# Side-chain substitutions in a minibinder against a clostridial DUF1292 protein

The starting design is a helical minibinder of 79 residues that lays its second and third helices across the β-strands of its target, a DUF1292 domain-containing protein from Clostridia.

Target sequence: MLRITEVNIYSIDKGDDSWAVEGEILFEDDLTSAFEATYLAEEDELENLSLELDLDEEYDVRALKKWIVEAANDYED

Starting binder sequence: SNNMTIAEIIALITELQALIEKIIGMLEPKEAKKRQKYLNKKKKEVQKAADEGDKAALEKLLRRLQTFSGFVRRLVAAQ

In silico complex, binder last:
Amino acid sequence: MLRITEVNIYSIDKGDDSWAVEGEILFEDDLTSAFEATYLAEEDELENLSLELDLDEEYDVRALKKWIVEAANDYED
Amino acid sequence: SNNMTIAEIIALITELQALIEKIIGMLEPKEAKKRQKYLNKKKKEVQKAADEGDKAALEKLLRRLQTFSGFVRRLVAAQ
Repeated sequence: MLRITEVNIYSIDKGDDSWAVEGEILFEDDLTSAFEATYLAEEDELENLSLELDLDEEYDVRALKKWIVEAANDYED
Repeated sequence: SNNMTIAEIIALITELQALIEKIIGMLEPKEAKKRQKYLNKKKKEVQKAADEGDKAALEKLLRRLQTFSGFVRRLVAAQ
């Protein structure tokens, strides 16, 4: 499983039911990928997660969700 | 890291922010607006960290801006 070392959130658009999120995931070994996702706040789930880098390995989606939620709570605007 | 003063970190951040704004200006307007919004948010965070004398926060912000610079450069290259 590919380990996430950092997640940078570059944009959050908070809608009525969901948040459109853009950012960049940093993996181990200097591997990075831009990503887009929709966070469903009521369900506490990620939807439509899309990475620019085509990864053959699995990565920890639960950790990514945690990063997104934490960043969104600190996001002003 | 431990060998830079708060003032030196702030100076590097200021130079990097100016460079990022230049790169953002090379993007199409809709994309540029979105990336400038992120940069403005970081400027507020830098100001807060500087006001509090929070060296660790400033070092983290410098790293975040360096990563963001790479991201924006890749966006320019892709258009």

All structures and outcomes here are computed predictions, and none has been confirmed by experiment.

The binder's Tyr38, Phe68 and Phe71 gather around Tyr10 of the target, with charged side chains nearby. From helix 2, Lys34 and Arg35 form salt bridges with target Glu22, and Lys41 rests against target Tyr75. From helix 3, Arg64 pairs with target Glu6 and hydrogen-bonds to target Asn8, while Arg74 pairs with target Glu24. Every substitution below is in the binder, and each mutant is built from the best design so far and compared with it.

1. Changing arginine 35 to tyrosine is predicted to be harmful. A neutral ring cannot keep the arginine's salt bridge to target Glu22, which may be why the mutant has no reliable placement on the target. The starting design is retained.

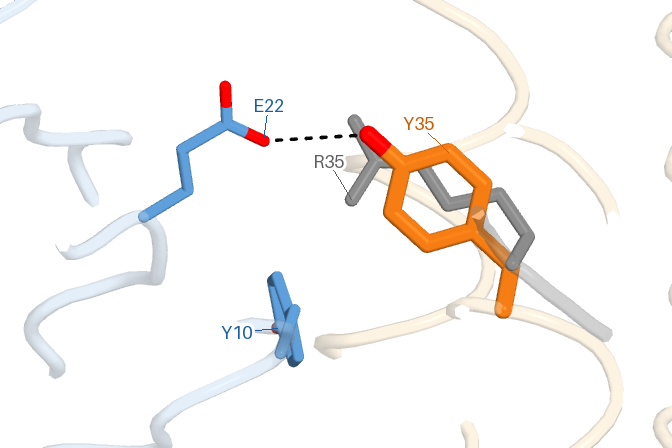
Arginine 35 (gray, the old side chain) to tyrosine (orange, the new one), with target Tyr10 and Glu22 in blue. The close-ups each come from a single predicted structure, whose polar contacts are dashed; the text goes by what most predictions agree on, which may be fewer bonds.

2. The mutant with phenylalanine 71 changed to isoleucine ranks far lower and is set aside. Phe71 lies against target Tyr10, and without it the binder's position becomes uncertain. A shorter, branched side chain probably cannot replace the broad face of the ring.

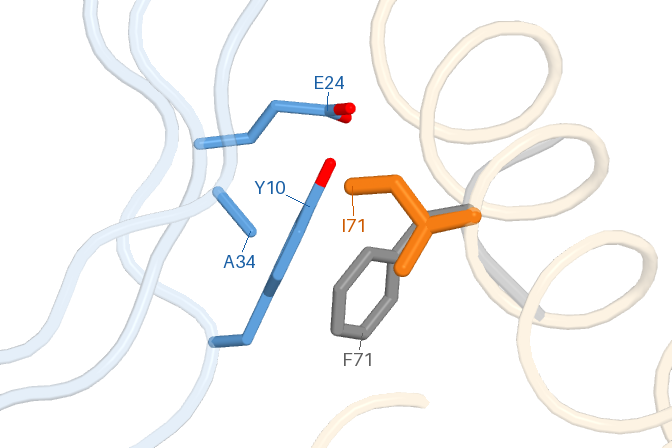
Phenylalanine 71 to isoleucine, overlaid on the earlier pose beside target Tyr10, Glu24 and Ala34.

3. Together, lysine 34 to serine and arginine 35 to tyrosine rank far higher. Both positions give up their salt bridges to target Glu22. Instead, Ser34 fits against target Ser11, and Tyr35 hydrogen-bonds to Glu22. The binder shifts: its Lys30 reaches target Asp13, its Lys37 bonds to the backbone of target Glu76, and its Lys41 leaves target Tyr75. Binder Arg64 trades its bonds to target Glu6 and Asn8 for a salt bridge with Glu24. Since the tyrosine alone ranks lower, the serine makes the difference in this pairing, perhaps because a small side chain lets helix 2 settle where the ring fits. This mutant becomes the best design so far.

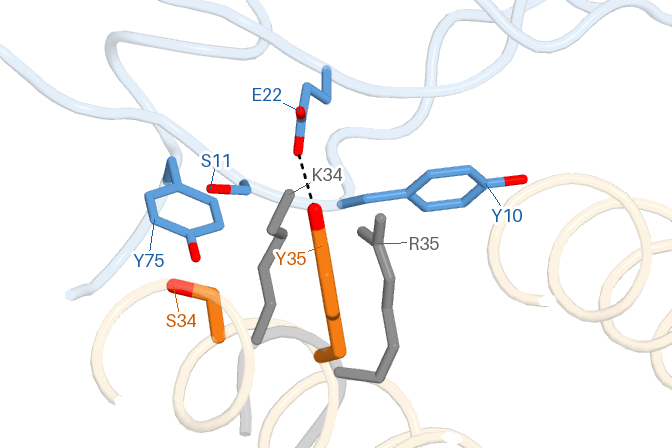
Lysine 34 to serine and arginine 35 to tyrosine, with target Tyr10, Ser11, Glu22 and Tyr75.

4. Combining glutamine 36 to lysine with glutamate 45 to lysine is predicted to be very harmful, and neither is kept. These helix 2 positions have no steady contact with the target before or after. Elsewhere, binder Lys30 loses target Asp13, binder Phe68 loses a backbone hydrogen bond with target Tyr10, and binder Glu31 moves away from the like charge of target Glu22. The contacts do not explain how the substitutions cause this.

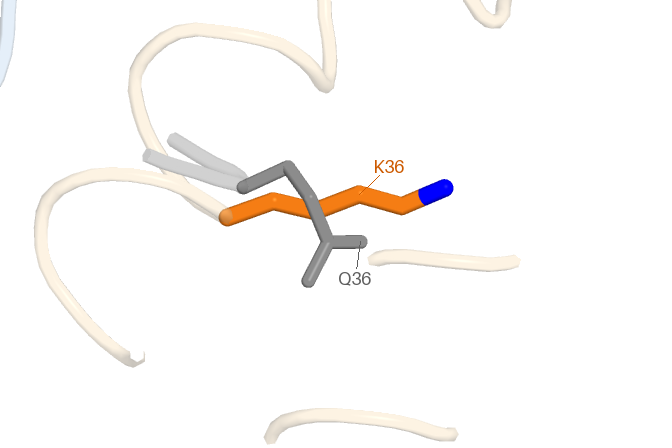
Glutamine 36 to lysine, with no target residue near enough to draw.

5. With arginine 63 changed to tyrosine, the design ranks far lower and has no dependable pose. Arg63 only grazes target Asp30, so direct contact hardly accounts for so large an effect, although its positive charge may help near this acidic loop. The arginine stays.

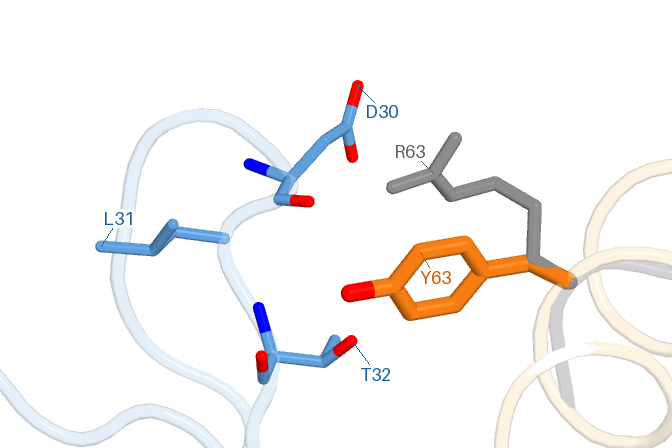
Arginine 63 to tyrosine, overlaid on the earlier pose near target Asp30, Leu31 and Thr32.

6. A mutant carrying arginine 64 to leucine and phenylalanine 71 to leucine ranks far lower and is dropped. Leu64 still lies against target Glu24 and Leu26 and adds Thr32, but cannot form the salt bridge to Glu24. Leu71 touches only target Tyr10, whereas the phenylalanine also reaches Glu22 and Ala34. That reduced coverage is a plausible cause, though the pair does not separate the two substitutions.

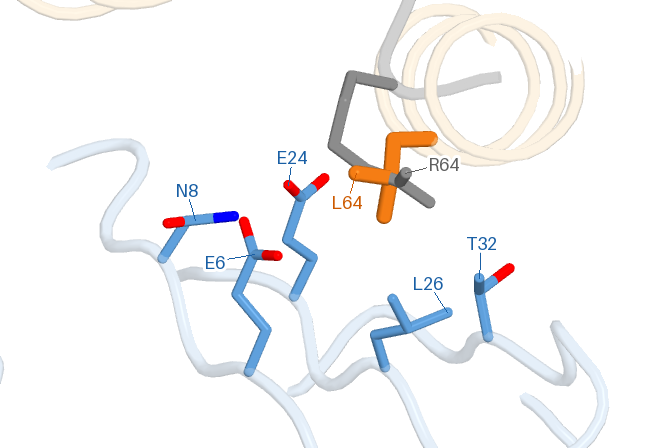
Arginine 64 to leucine, among target Glu6, Asn8, Glu24, Leu26 and Thr32.

7. Changing arginine 64 to isoleucine is predicted to be helpful. The salt bridge with target Glu24 goes, but packing against Glu24 and Leu26 remains. New contacts join binder Tyr38 to target Asn8, binder Lys60 to target Leu26, and binder Arg63 to target Asp30. A compact hydrophobic side chain seems to suit this patch of the sheet and may let its neighbors approach more closely. Ile64 is carried forward.

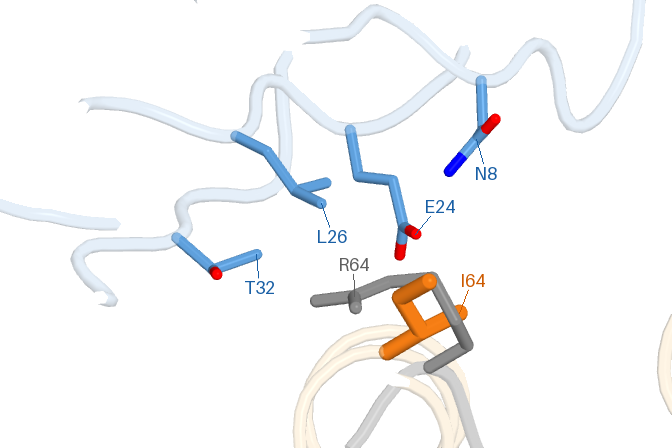
Arginine 64 to isoleucine, with target Asn8, Glu24, Leu26 and Thr32.

8. Lysine 37 to tyrosine, made together with isoleucine 64 to tyrosine, ranks far lower, and both are discarded. The mutant cannot be placed with confidence. It removes the amine that bonds to the backbone of target Glu76, and it puts a bulky ring where isoleucine fits against target Glu24 and Leu26. Either change could be responsible.

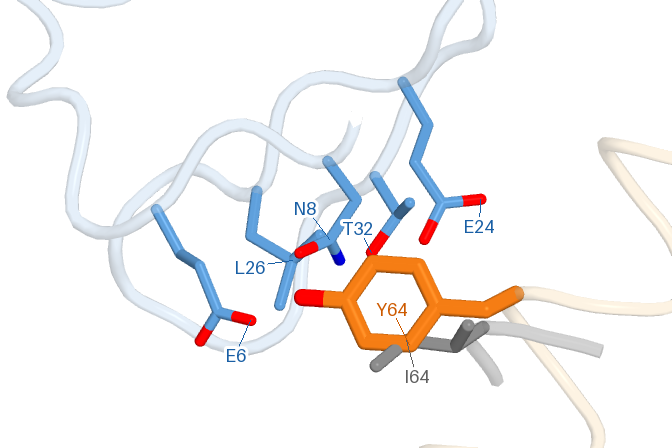
Isoleucine 64 to tyrosine, overlaid on the earlier pose with target Glu6, Asn8, Glu24, Leu26 and Thr32.

9. The substitution of serine 34 to tyrosine is predicted to be very harmful. In the best design so far, Ser34 sits against target Ser11 and hydrogen-bonds to target Tyr75. The mutant finds no convincing pose, which suggests too little room for a large side chain. Serine is retained.

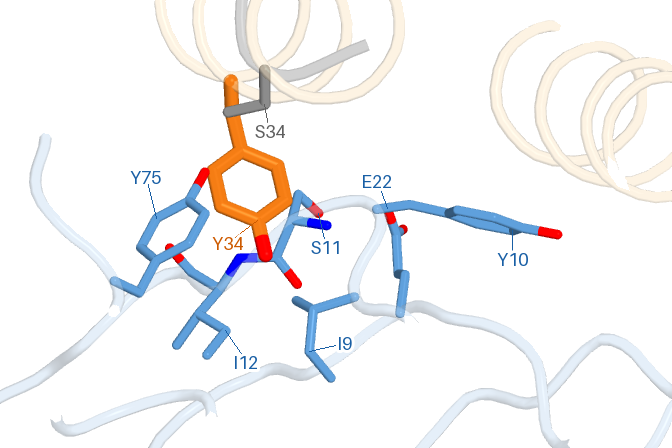
Serine 34 to tyrosine, overlaid on the earlier pose near target Tyr10, Ser11, Glu22 and Tyr75.

10. Pairing isoleucine 64 to valine with phenylalanine 68 to isoleucine gives a mutant that ranks lower and is not kept. Both positions hold their partners: Val64 meets target Glu24 and Leu26, and Ile68 keeps the packing and backbone hydrogen bond with target Tyr10. Binder Tyr35 gains contact with target Ser11, but binder Tyr38 loses target Asn8 and Ile9. The smaller side chains may fill the interface less well and alter how helix 2 rests.

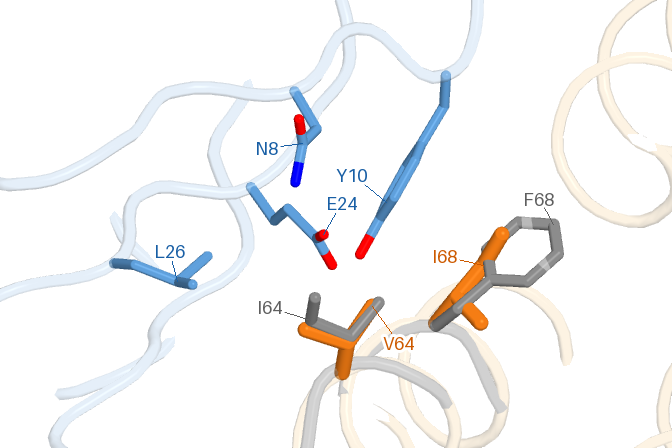
Isoleucine 64 to valine and phenylalanine 68 to isoleucine, with target Asn8, Tyr10, Glu24 and Leu26.

11. Serine 34 to lysine and phenylalanine 68 to proline are jointly predicted to be very harmful. No reliable pose emerges, and the pair is set aside. Lysine may crowd the serine's site by target Ser11 and Tyr75. Proline removes a ring from target Tyr10 and, lacking a backbone amide hydrogen, tends to disrupt helices. Their separate costs are unknown.

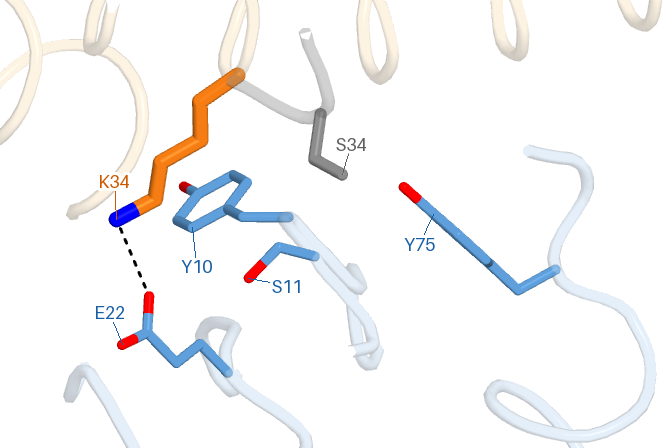
Serine 34 to lysine, beside target Tyr10, Ser11, Glu22 and Tyr75.

12. Changing glutamate 59 to lysine is predicted to be harmless, leaving the rank about the same. Neither side chain makes lasting contact with the target, which probably explains why this helix 3 position tolerates a charge reversal. The best design so far keeps its glutamate.

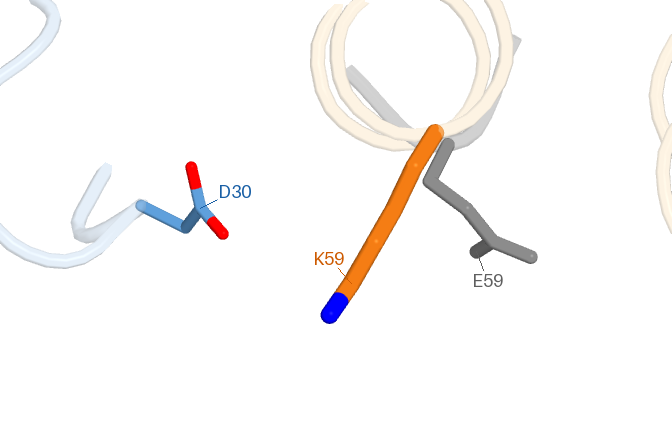
Glutamate 59 to lysine, with target Asp30.

13. When phenylalanine 68 to isoleucine accompanies phenylalanine 71 to valine, the mutant ranks far lower. Both original rings touch target Tyr10, and Phe71 also spans target Glu22, Ala34 and Glu36. Smaller, β-branched residues likely leave this surface poorly covered, and the binder's placement becomes uncertain. Both phenylalanines stay.

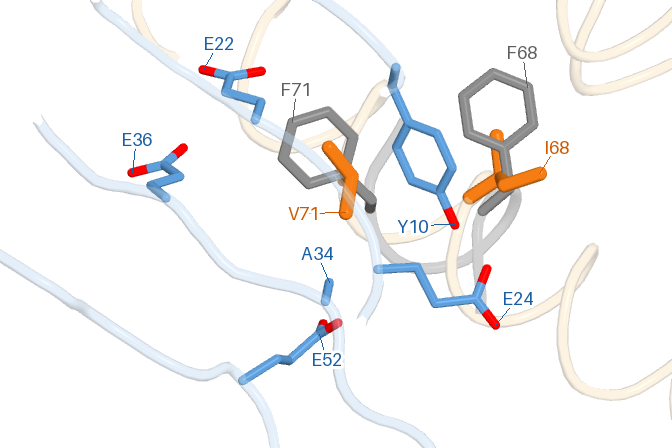
Phenylalanine 68 to isoleucine and phenylalanine 71 to valine, with target Tyr10, Glu22, Glu24, Ala34, Glu36 and Glu52.

14. Tyrosine 35 to glutamine is predicted to be very harmful and is not adopted. Tyr35 lays its ring against target Tyr10 while hydrogen-bonding to target Glu22. Glutamine can also donate a hydrogen bond, yet the mutant lacks a dependable pose, so the ring's shape and reach probably matter alongside Ser34.

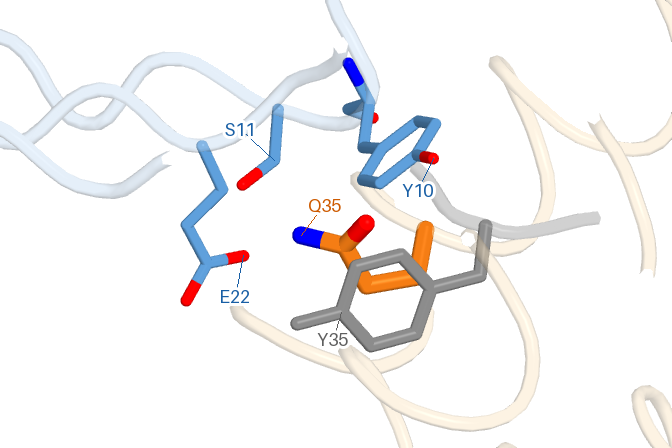
Tyrosine 35 to glutamine, overlaid on the earlier pose beside target Tyr10, Ser11 and Glu22.

15. On its own, phenylalanine 71 to valine ranks far lower. Valine still touches target Tyr10 but no longer reaches Glu22, Ala34 or Glu36. Along the helix, binder Thr67 loses target Ser33, and binder Phe68 loses its backbone hydrogen bond with Tyr10. As with isoleucine and leucine, hydrophobicity alone appears insufficient here, and the phenylalanine is kept.

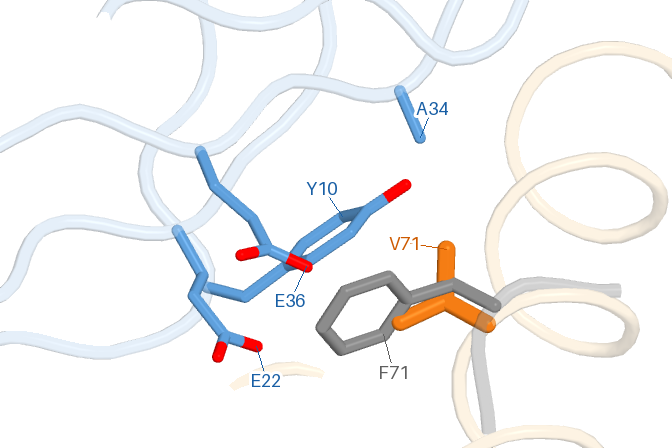
Phenylalanine 71 to valine, with target Tyr10, Glu22, Ala34 and Glu36.

16. The mutant with tyrosine 38 changed to phenylalanine ranks higher. The ring keeps its contacts with target Asn8, Ile9 and Tyr10 while giving up the hydroxyl's hydrogen bond to target Glu24. The salt bridge from binder Lys30 to target Asp13 also disappears. These losses do not explain a gain, but the hydroxyl may cost more to strip of water than its bond repays. Phe38 is carried forward.

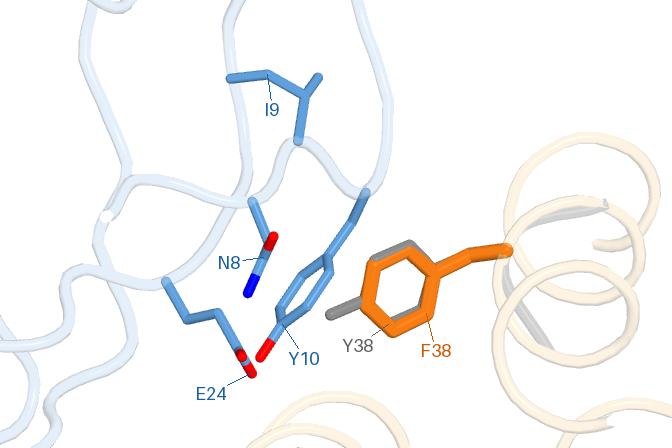
Tyrosine 38 to phenylalanine, with target Asn8, Ile9, Tyr10 and Glu24.

17. Combining lysine 42 to methionine with arginine 63 to tyrosine is predicted to be very harmful, and neither is kept. Lys42 only brushes target Asn8, whereas Arg63 now lies against target Asp30 and forms a salt bridge with it. The mutant has no trustworthy placement. Loss of the arginine is the likelier cause, given mutant 5, although methionine may contribute.

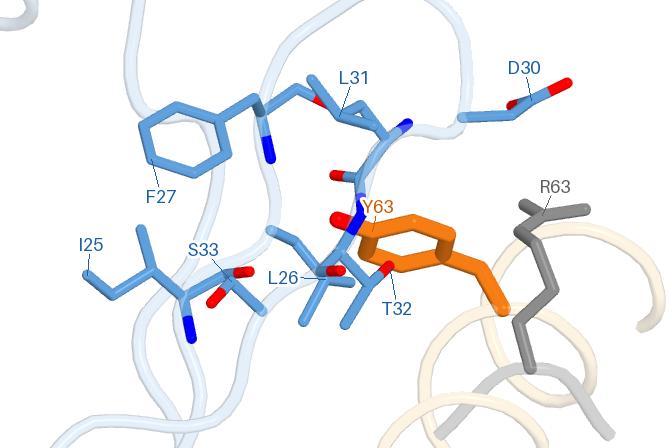
Arginine 63 to tyrosine, overlaid on the earlier pose near target Leu26, Phe27, Asp30, Leu31 and Thr32.

The best design overall is mutant 16, which ranks far higher than the start and has a confidently predicted interface. It carries lysine 34 to serine, arginine 35 to tyrosine, tyrosine 38 to phenylalanine and arginine 64 to isoleucine.

Final binder sequence: SNNMTIAEIIALITELQALIEKIIGMLEPKEAKSYQKFLNKKKKEVQKAADEGDKAALEKLLRILQTFSGFVRRLVAAQ

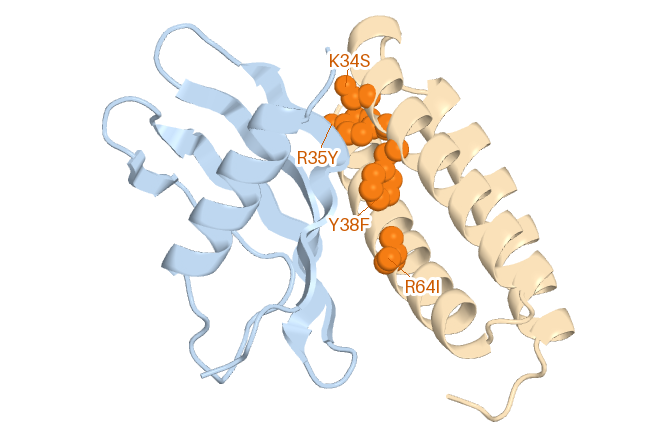
The whole final complex, with the target in pale blue, the binder in pale orange and the side chains that differ from the start as orange spheres.

The predictions favor a binder that surrounds target Tyr10 with aromatic rings: tyrosine at position 35, which also bonds to target Glu22, and phenylalanine at 38, 68 and 71. The case for Phe71 is direct, while Phe68 is changed only in combinations. Beside this cluster, they favor a small serine at 34 in partnership with Tyr35, and a compact, hydrophobic isoleucine at 64 against target Glu24 and Leu26.

Although the target is acidic, the higher-ranking designs exchange salt bridges at binder positions 34, 35 and 64 for close packing and hydrogen bonds. Positive charge remains around the edge, where binder Lys60, Arg63 and Arg74 pair with target Glu6, Asp30 and Glu52, respectively, and binder Lys37 bonds to the backbone of target Glu76. The predictions argue against bulk at 34, glutamine at 35, tyrosine at 63 and smaller aliphatic side chains at 71. They also give no support to adding lysines outside the contact surface simply to complement the target's charge.